Researcher: The target is a thioredoxin from Eimeriidae, with this sequence: MPSQLVKSAQEYDAATQEGTVVVTFFATWNGPSRQIKPFVEEQSNKKEYANFKFVQVDADECPELTEREDVSSMPTLKIYKNGKCIQNLAGANVNTVSECLKKLIQAN

The starting binder is a nanobody, numbered sequentially along its chain: QVQLQESGGGLVQPGGSLRLSCAASGSLSGLIYMGWYRQPPGKQREWVATIYTDGRIKYADSVKGRFAISRDNAKNTVYLQMNDLKPEDTAVYYCNARLKGRFSWGQGTQVTVSS

The predicted pose of the binder on its target:
């Protein structure tokens, strides 16, 4: 499924309350963020991840979320399952994201 | 590299006003925004207001219409005008600055709203 760009804490809470949700916090000035965004979007369209919801957050545009979710490194990946954060990958990259998504499928 | 100093906190009655100041010194290269957060007694720190270098402003819903953030670029100072203060506004107020690659925080200033 195409990723959803979240722009507020209200949208974030609504987006993460149900199911398996993969959240990517990014910054537009950040080189690793520029590499991971298209990779995550490609993963979101794969059939094995069809039941996952993919969400993106521009950390600089969401100061409330950035503080509340304790996001200090960019990019950061968070995994929610039914409203509970079960994974937090600070300084995520293509390899760590790929491994995290594969493990989520295996842990079903 | 950037240092932030808050001032203007104090004790005020409900319905009163205070103006907080945050003076920035040091290098502001890569500045994205400055803003205010607060930590009520026994609670997590929460966002209050943000002012971006391009002049955009955002407020938490709980303070909209009562608080006003502003910036004096010449003095590198950000202000928080707080009007119609309520007991639930009681907190330590922190100034912060978001720069590319880092945050900087002030030491905090206490605001107490009590009759």
């Amino acid at each position: 499924m195409p990723s959803q760009l979240v722009k507020s804490a209200q949208e974030y809470d609504a987006a993460t309350q149900e199911g398996t949700v993969v959240v990517t916090f990014f910054a537009t000035w950040n080189g690793p963020s520029r590499q991971i965004k298209p990779f995550v979007e490609e993963q979101s369209n794969k059939k094995e991840y069809a039941n996952f919801k993919f969400v993106q957050v521009d950390a600089d545009e969401c100061p409330e979320l950035t503080e509340r979710e304790d996001v200090s490194s960019m990019p950061t990946l968070k995994i929610y399952k039914n409203g509970k954060c079960i994974q937090n990958l600070a300084g995520a990259n293509v390899n760590t994201v790929s491994e995290c998504l594969k493990k989520l499928i295996q842990a079903n | 590299q950037v240092q932030l100093q808050e001032s203007g906190g104090g004790l005020v009655q409900p319905g009163g006003s205070l103006r907080l100041s945050c003076a920035a010194s040091g290098s502001l290269s890569g500045l994205i925004y400055m803003g205010w957060y607060r930590q009520p007694p026994g609670k997590q720190r929460e966002w209050v207001a943000t002012i971006y270098t391009d002049g955009r402003i955002k407020y938490a819903d709980s303070v909209k219409g009562r608080f006003a953030i502003s910036r004096d670029n010449a003095k590198n100072t950000v202000y928080l005008q707080m009007n119609d203060l309520k007991p639930e506004d009681t907190a330590v107020y922190y100034c912060n600055a978001r720069l590319k690659g880092r945050f900087s925080w002030g030491q905090g200033t206490q605001v107490t709203v009590s009759s």

How does it sit?

Modeller: Every structure and binding outcome here is computed, not measured. The nanobody covers an acidic, largely helical patch and the nearby loop residue W29. From CDR1, I32 rests on target W29 and D60, and Y33 on D60 and P63. From CDR2, T50 meets P63, Y52 hydrogen-bonds to the D60 backbone, and R56 forms a salt bridge with E61. From CDR3, R98 pairs with D60 and K100 lies against W29.

The framework contributes too. K58 engages target E61, W47 covers P63 and E64, Y37 hydrogen-bonds to the P63 backbone, and Y37, R45 and W105 meet E67. The binder's D61 hydrogen-bonds to target Q10.

Researcher: The first step makes R98N and G101R in CDR3. What happens?

Modeller: The pair is predicted to be beneficial and becomes the parent sequence, the reference for subsequent changes. N98 trades the salt bridge with target D60 for a hydrogen bond. Where glycine only grazed target W29, R101 lies against W29 and M74, pairs with D60 and hydrogen-bonds to the V71 backbone. A long, positive side chain plausibly suits this mixed surface, but this step cannot divide the credit.

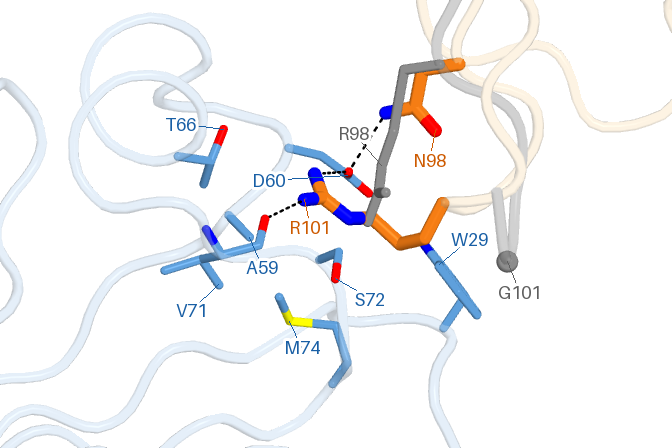
R98N and G101R near target W29, D60, V71 and M74, with old side chains gray, new ones orange and target residues blue. In every panel, a dashed line is a polar contact in that particular model; the text follows the consensus of the predictions, so the two can differ.

Researcher: What about Y33F in CDR1 with R56W in CDR2?

Modeller: They are predicted to be strongly deleterious, and no reliable pose emerges. Y33, which covered target D60 and P63, loses its hydroxyl, while tryptophan cannot reproduce R56's salt bridge with E61. Either could be responsible.

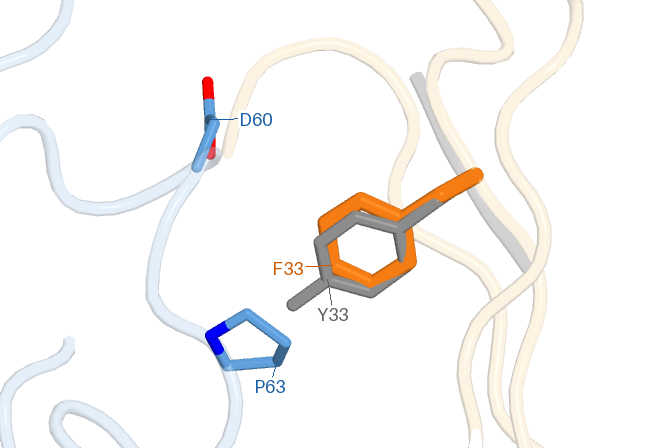
Y33F overlaid on the parent's pose, beside target D60 and P63.

Researcher: And R56G with the framework change K58V?

Modeller: The prediction is damaging. Both original residues formed salt bridges with target E61. Now the nanobody sits differently, with G56 making no lasting contact and V58 against target Q35. Those positive charges probably helped set its orientation.

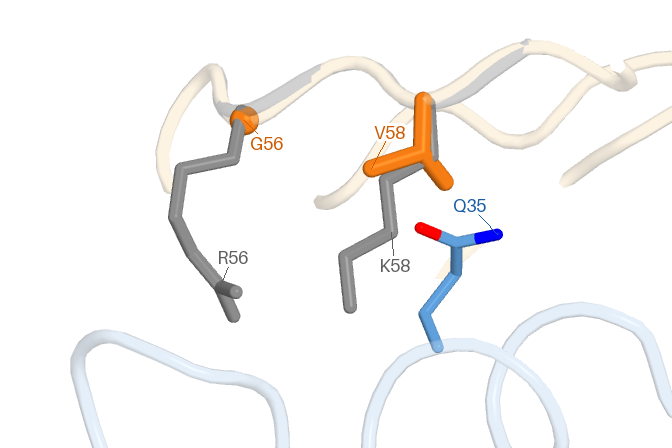
R56G and K58V near target Q35, with the old binder overlaid on the new pose.

Researcher: How does S29F in CDR1 fare?

Modeller: It is predicted to be neutral and is not carried forward. Neither serine nor phenylalanine stays in touch with the target, so the ring apparently has nothing to work with.

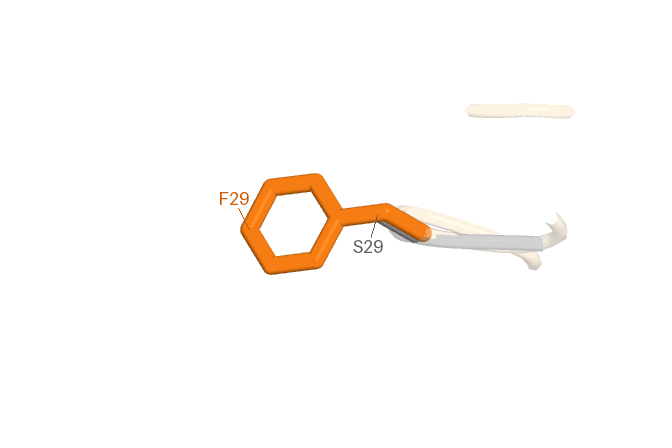
S29F, with no target residue close enough to draw.

Researcher: Next, Y52W in CDR2 with N98Q in CDR3?

Modeller: Together they are predicted to be severely damaging, leaving the placement uncertain. Both original residues hydrogen-bonded to target D60, Y52 through the target's backbone. A larger ring or a longer amide could upset that geometry.

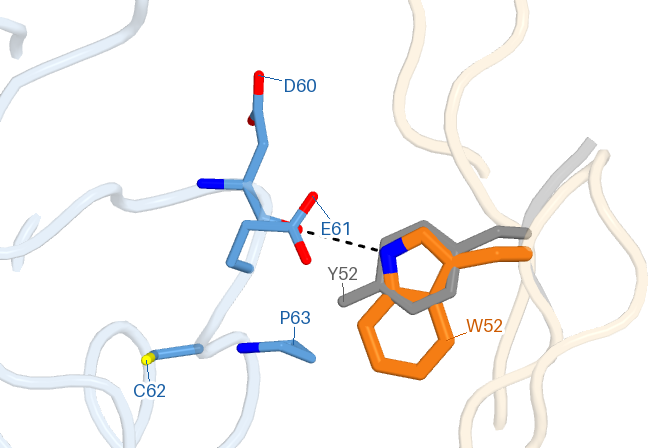
Y52W beside target D60, E61 and P63.

Researcher: What does K100V do in CDR3?

Modeller: A strongly deleterious effect is predicted, with no dependable pose. Lysine lay against target W29. Valine is shorter and uncharged, so it may lack both the reach and the attraction to this acidic surface.

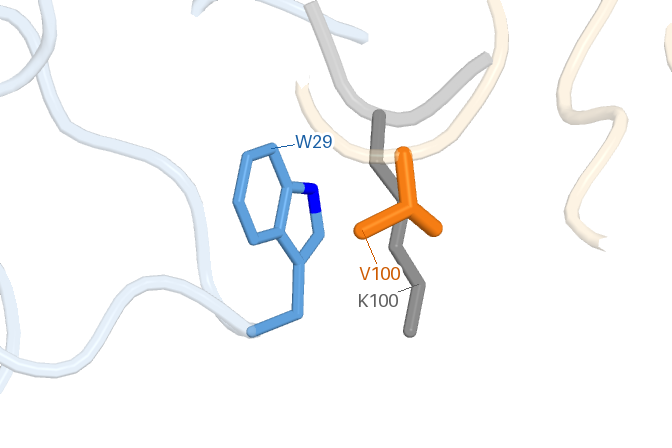
K100V overlaid on the parent's pose, beside target W29.

Researcher: And its neighbor, R101P?

Modeller: This is predicted to be severely damaging, and the complex has no well-defined arrangement. Proline cannot span target W29, M74, D60 and V71 as arginine did, and its constrained backbone may also reshape CDR3.

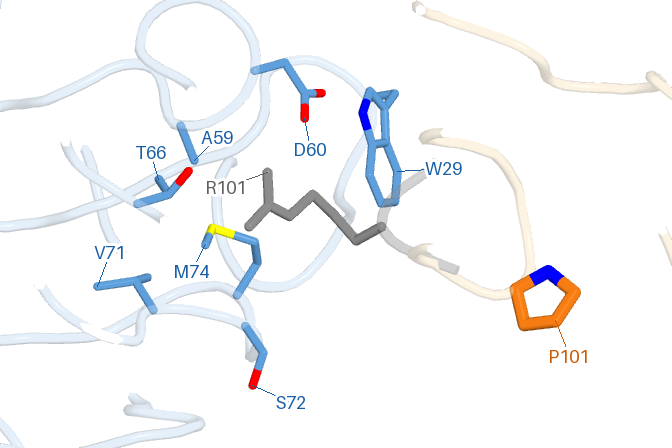
R101P overlaid on the parent's pose, near target W29, D60, V71 and M74.

Researcher: What if N98R restores the starting residue?

Modeller: It is predicted to be deleterious. R98 regains its salt bridge with target D60, and the binder's Y37, F103 and W105 gain contacts with P63, T66 and E67, respectively. However, R101 loses W29, D60 and V71. The arginines seem to compete for the same area. This isolates asparagine as the preferred residue of the two when R101 is present.

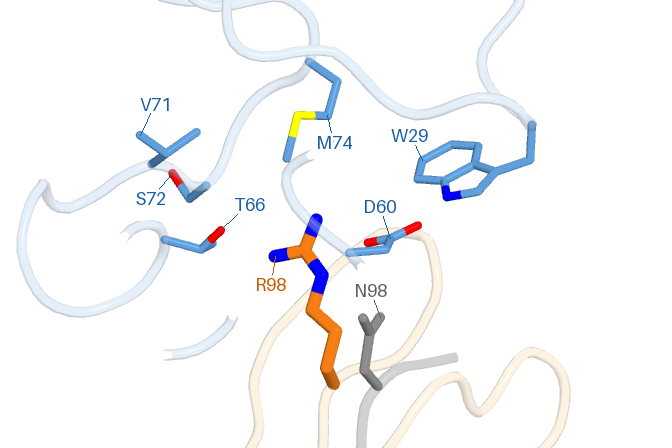
N98R near target W29, D60, V71 and M74.

Researcher: How about K100M?

Modeller: The change is predicted to be strongly damaging, with no trustworthy pose. Methionine is long and flexible enough that it might replace lysine against target W29. That it does not suggests the charged tip matters too.

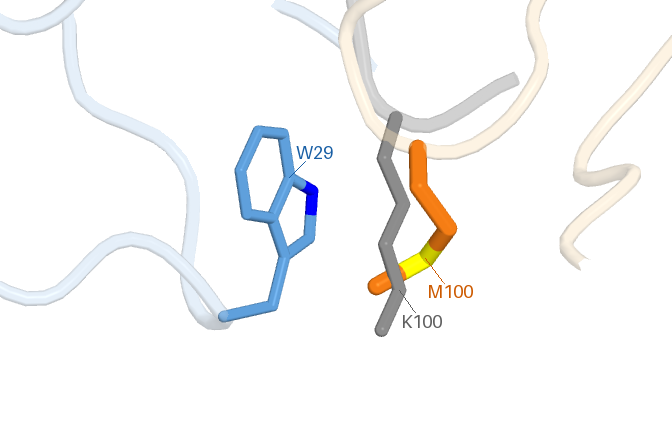
K100M overlaid on the parent's pose, beside target W29.

Researcher: What comes of N98A?

Modeller: Alanine is predicted to be deleterious. Its side chain cannot hydrogen-bond to target D60, and the nanobody shifts to another pose, where A98 merely brushes target D13 and R68. The lost bond may help position CDR3.

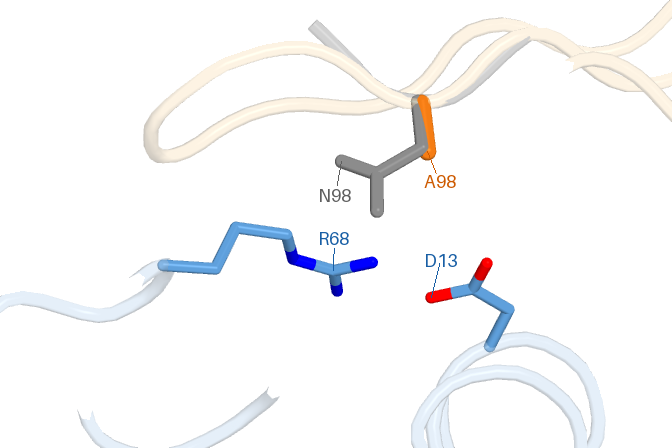
N98A near target D13 and R68, with the old binder overlaid on the new pose.

Researcher: And N98H?

Modeller: The predicted effect is severely deleterious, and no convincing pose remains. Histidine can form hydrogen bonds, but its rigid ring may not meet target D60 as asparagine does. Polarity alone appears insufficient.

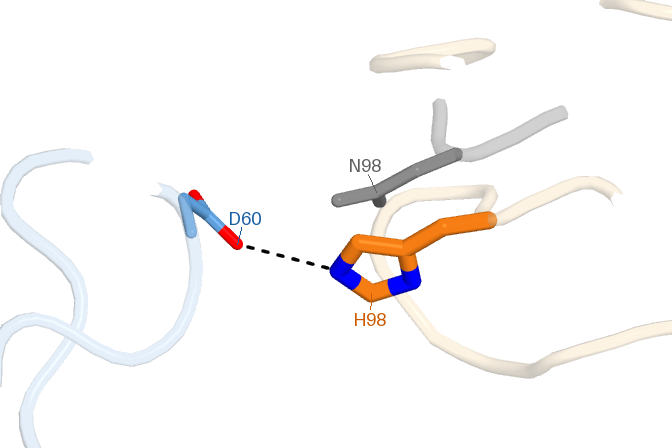
N98H beside target D60.

Researcher: What happens with Y52R?

Modeller: It is predicted to be strongly damaging, with the binding mode unresolved. Tyrosine hydrogen-bonded to the backbone of target D60. Arginine might seem suited to an acidic patch, but this position probably depends on tyrosine's particular shape and reach.

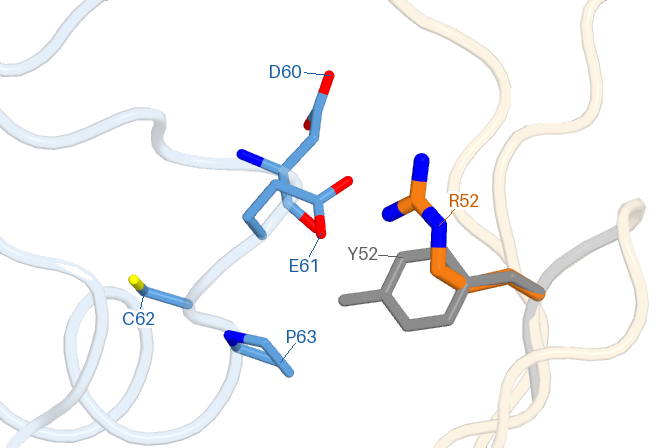
Y52R overlaid on the parent's pose, beside target D60, E61 and P63.

Researcher: And I32Y in CDR1?

Modeller: Tyrosine here is predicted to be highly deleterious, and the nanobody cannot be placed reliably. Isoleucine rested against target W29 and D60, where an aromatic ring may be too bulky.

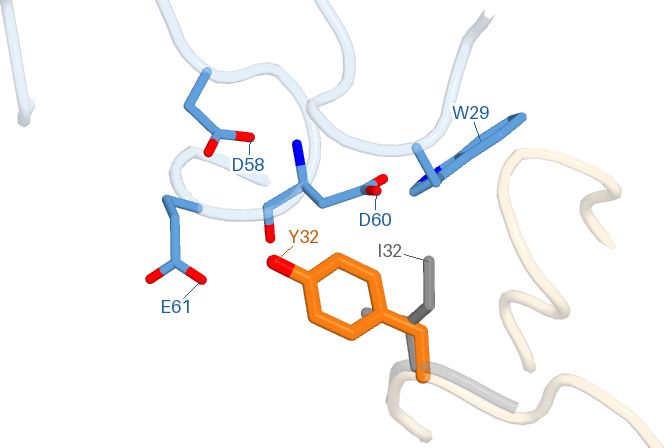
I32Y overlaid on the parent's pose, near target W29, D58, D60 and E61.

Researcher: How does N98R combine with K100Y?

Modeller: The combination is predicted to be severely damaging. R98 pairs with target D60, and the surrounding contacts shift as they did with N98R alone, including R101's losses. Y100 still lies against target W29, yet the setback is larger than with N98R alone, again hinting that lysine supplies more than contact surface.

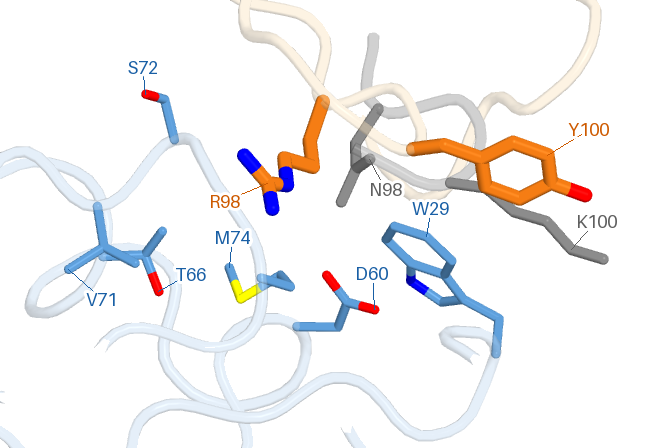
N98R and K100Y near target W29, D60, V71 and M74.

Researcher: And N98R with Y52H?

Modeller: They are predicted to be strongly deleterious, with no credible pose. Both residues that are replaced hydrogen-bonded to target D60. N98R alone kept a pose, so the shorter histidine probably adds harm, perhaps by falling short of the target backbone.

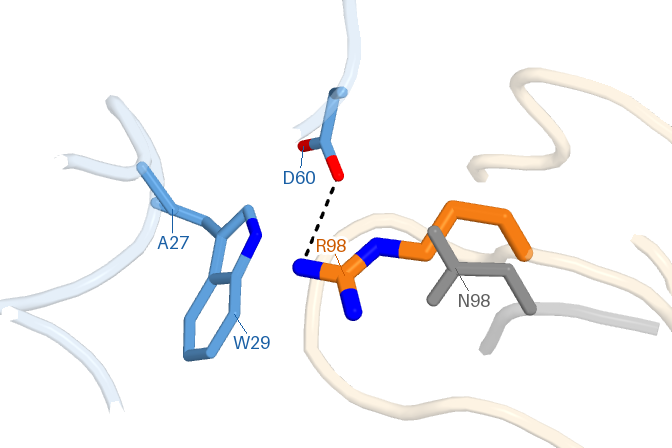
N98R near target A27, W29 and D60.

Researcher: What about Y52R with K100L?

Modeller: Severe damage is predicted, and the placement is again uncertain. The pair replaces the residues that met the target's D60 backbone and W29. Y52R did comparable harm alone, so little can be learned about leucine.

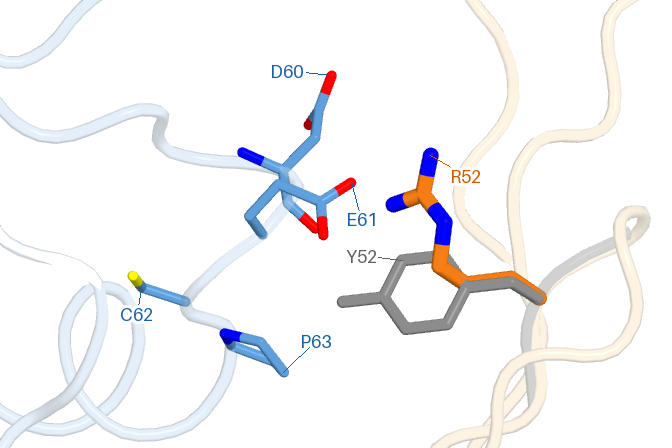
Y52R overlaid on the parent's pose, near target D60, E61 and P63.

Researcher: What does F103H do in CDR3?

Modeller: It is predicted to be advantageous and becomes the new parent sequence. Neither ring holds a steady target contact. Meanwhile I32 loses target W29, and R101 loses its salt bridge with D60 and its hydrogen bond to V71. The contacts do not explain the gain, though they suggest those R101 bonds are dispensable.

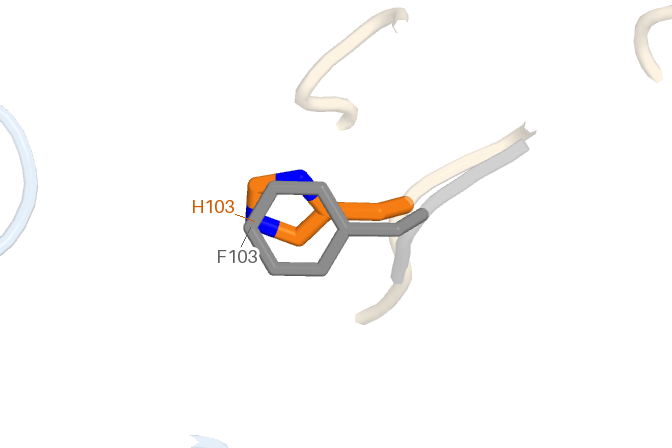
F103H, with no target residue close enough to draw.

Researcher: And T50V in CDR2 with N98Y?

Modeller: This pair is predicted to be strongly deleterious. V50 rests on target P63, which threonine only skimmed in the parent sequence, and Y98 both hydrogen-bonds to and lies against D60. The binder's Y37, H103 and W105 gain contacts with P63, T66 and E67, respectively, but Y33 loses D60. Crowding around D60 is possible, although neither change is isolated.

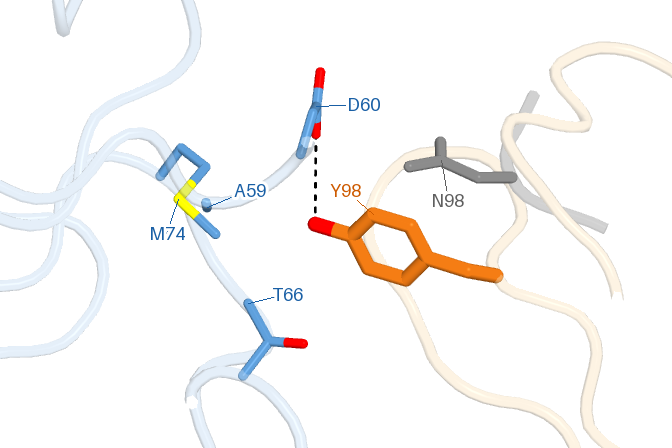
N98Y near target A59, D60, T66 and M74.

Researcher: Which design comes out best overall?

Modeller: The one carrying R98N, G101R and F103H. It has a confidently modelled interface and is predicted to bind far better than the start. Its sequence is: QVQLQESGGGLVQPGGSLRLSCAASGSLSGLIYMGWYRQPPGKQREWVATIYTDGRIKYADSVKGRFAISRDNAKNTVYLQMNDLKPEDTAVYYCNANLKRRHSWGQGTQVTVSS

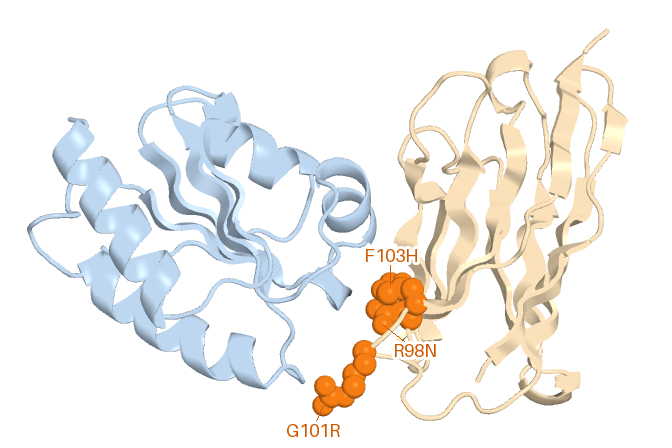
The whole final complex, with the target pale blue, the binder pale orange and side chains that differ from the start as orange spheres.

Researcher: So what does this target want from a binder?

Modeller: The predictions favor a precise fit around target D60, using the binder's compact, hydrophobic I32, the ring of Y33, a backbone hydrogen bond from Y52 and the short amide of N98. They favor long, positive side chains on either side, with R56 and K58 facing target E61, and K100 and R101 against W29. Framework W47 covers P63 and E64 while Y37 and R45 meet E67, though these were never varied. Histidine is preferred over phenylalanine at binder position 103, for unclear reasons.

The predictions argue against extra bulk at binder positions 32 and 98, alanine at 98, replacing Y52, proline at 101, and stripping the charge from K100 or the R56 and K58 pair. An added salt bridge or a closer contact is no guarantee of better predicted binding, especially when it displaces a neighbor.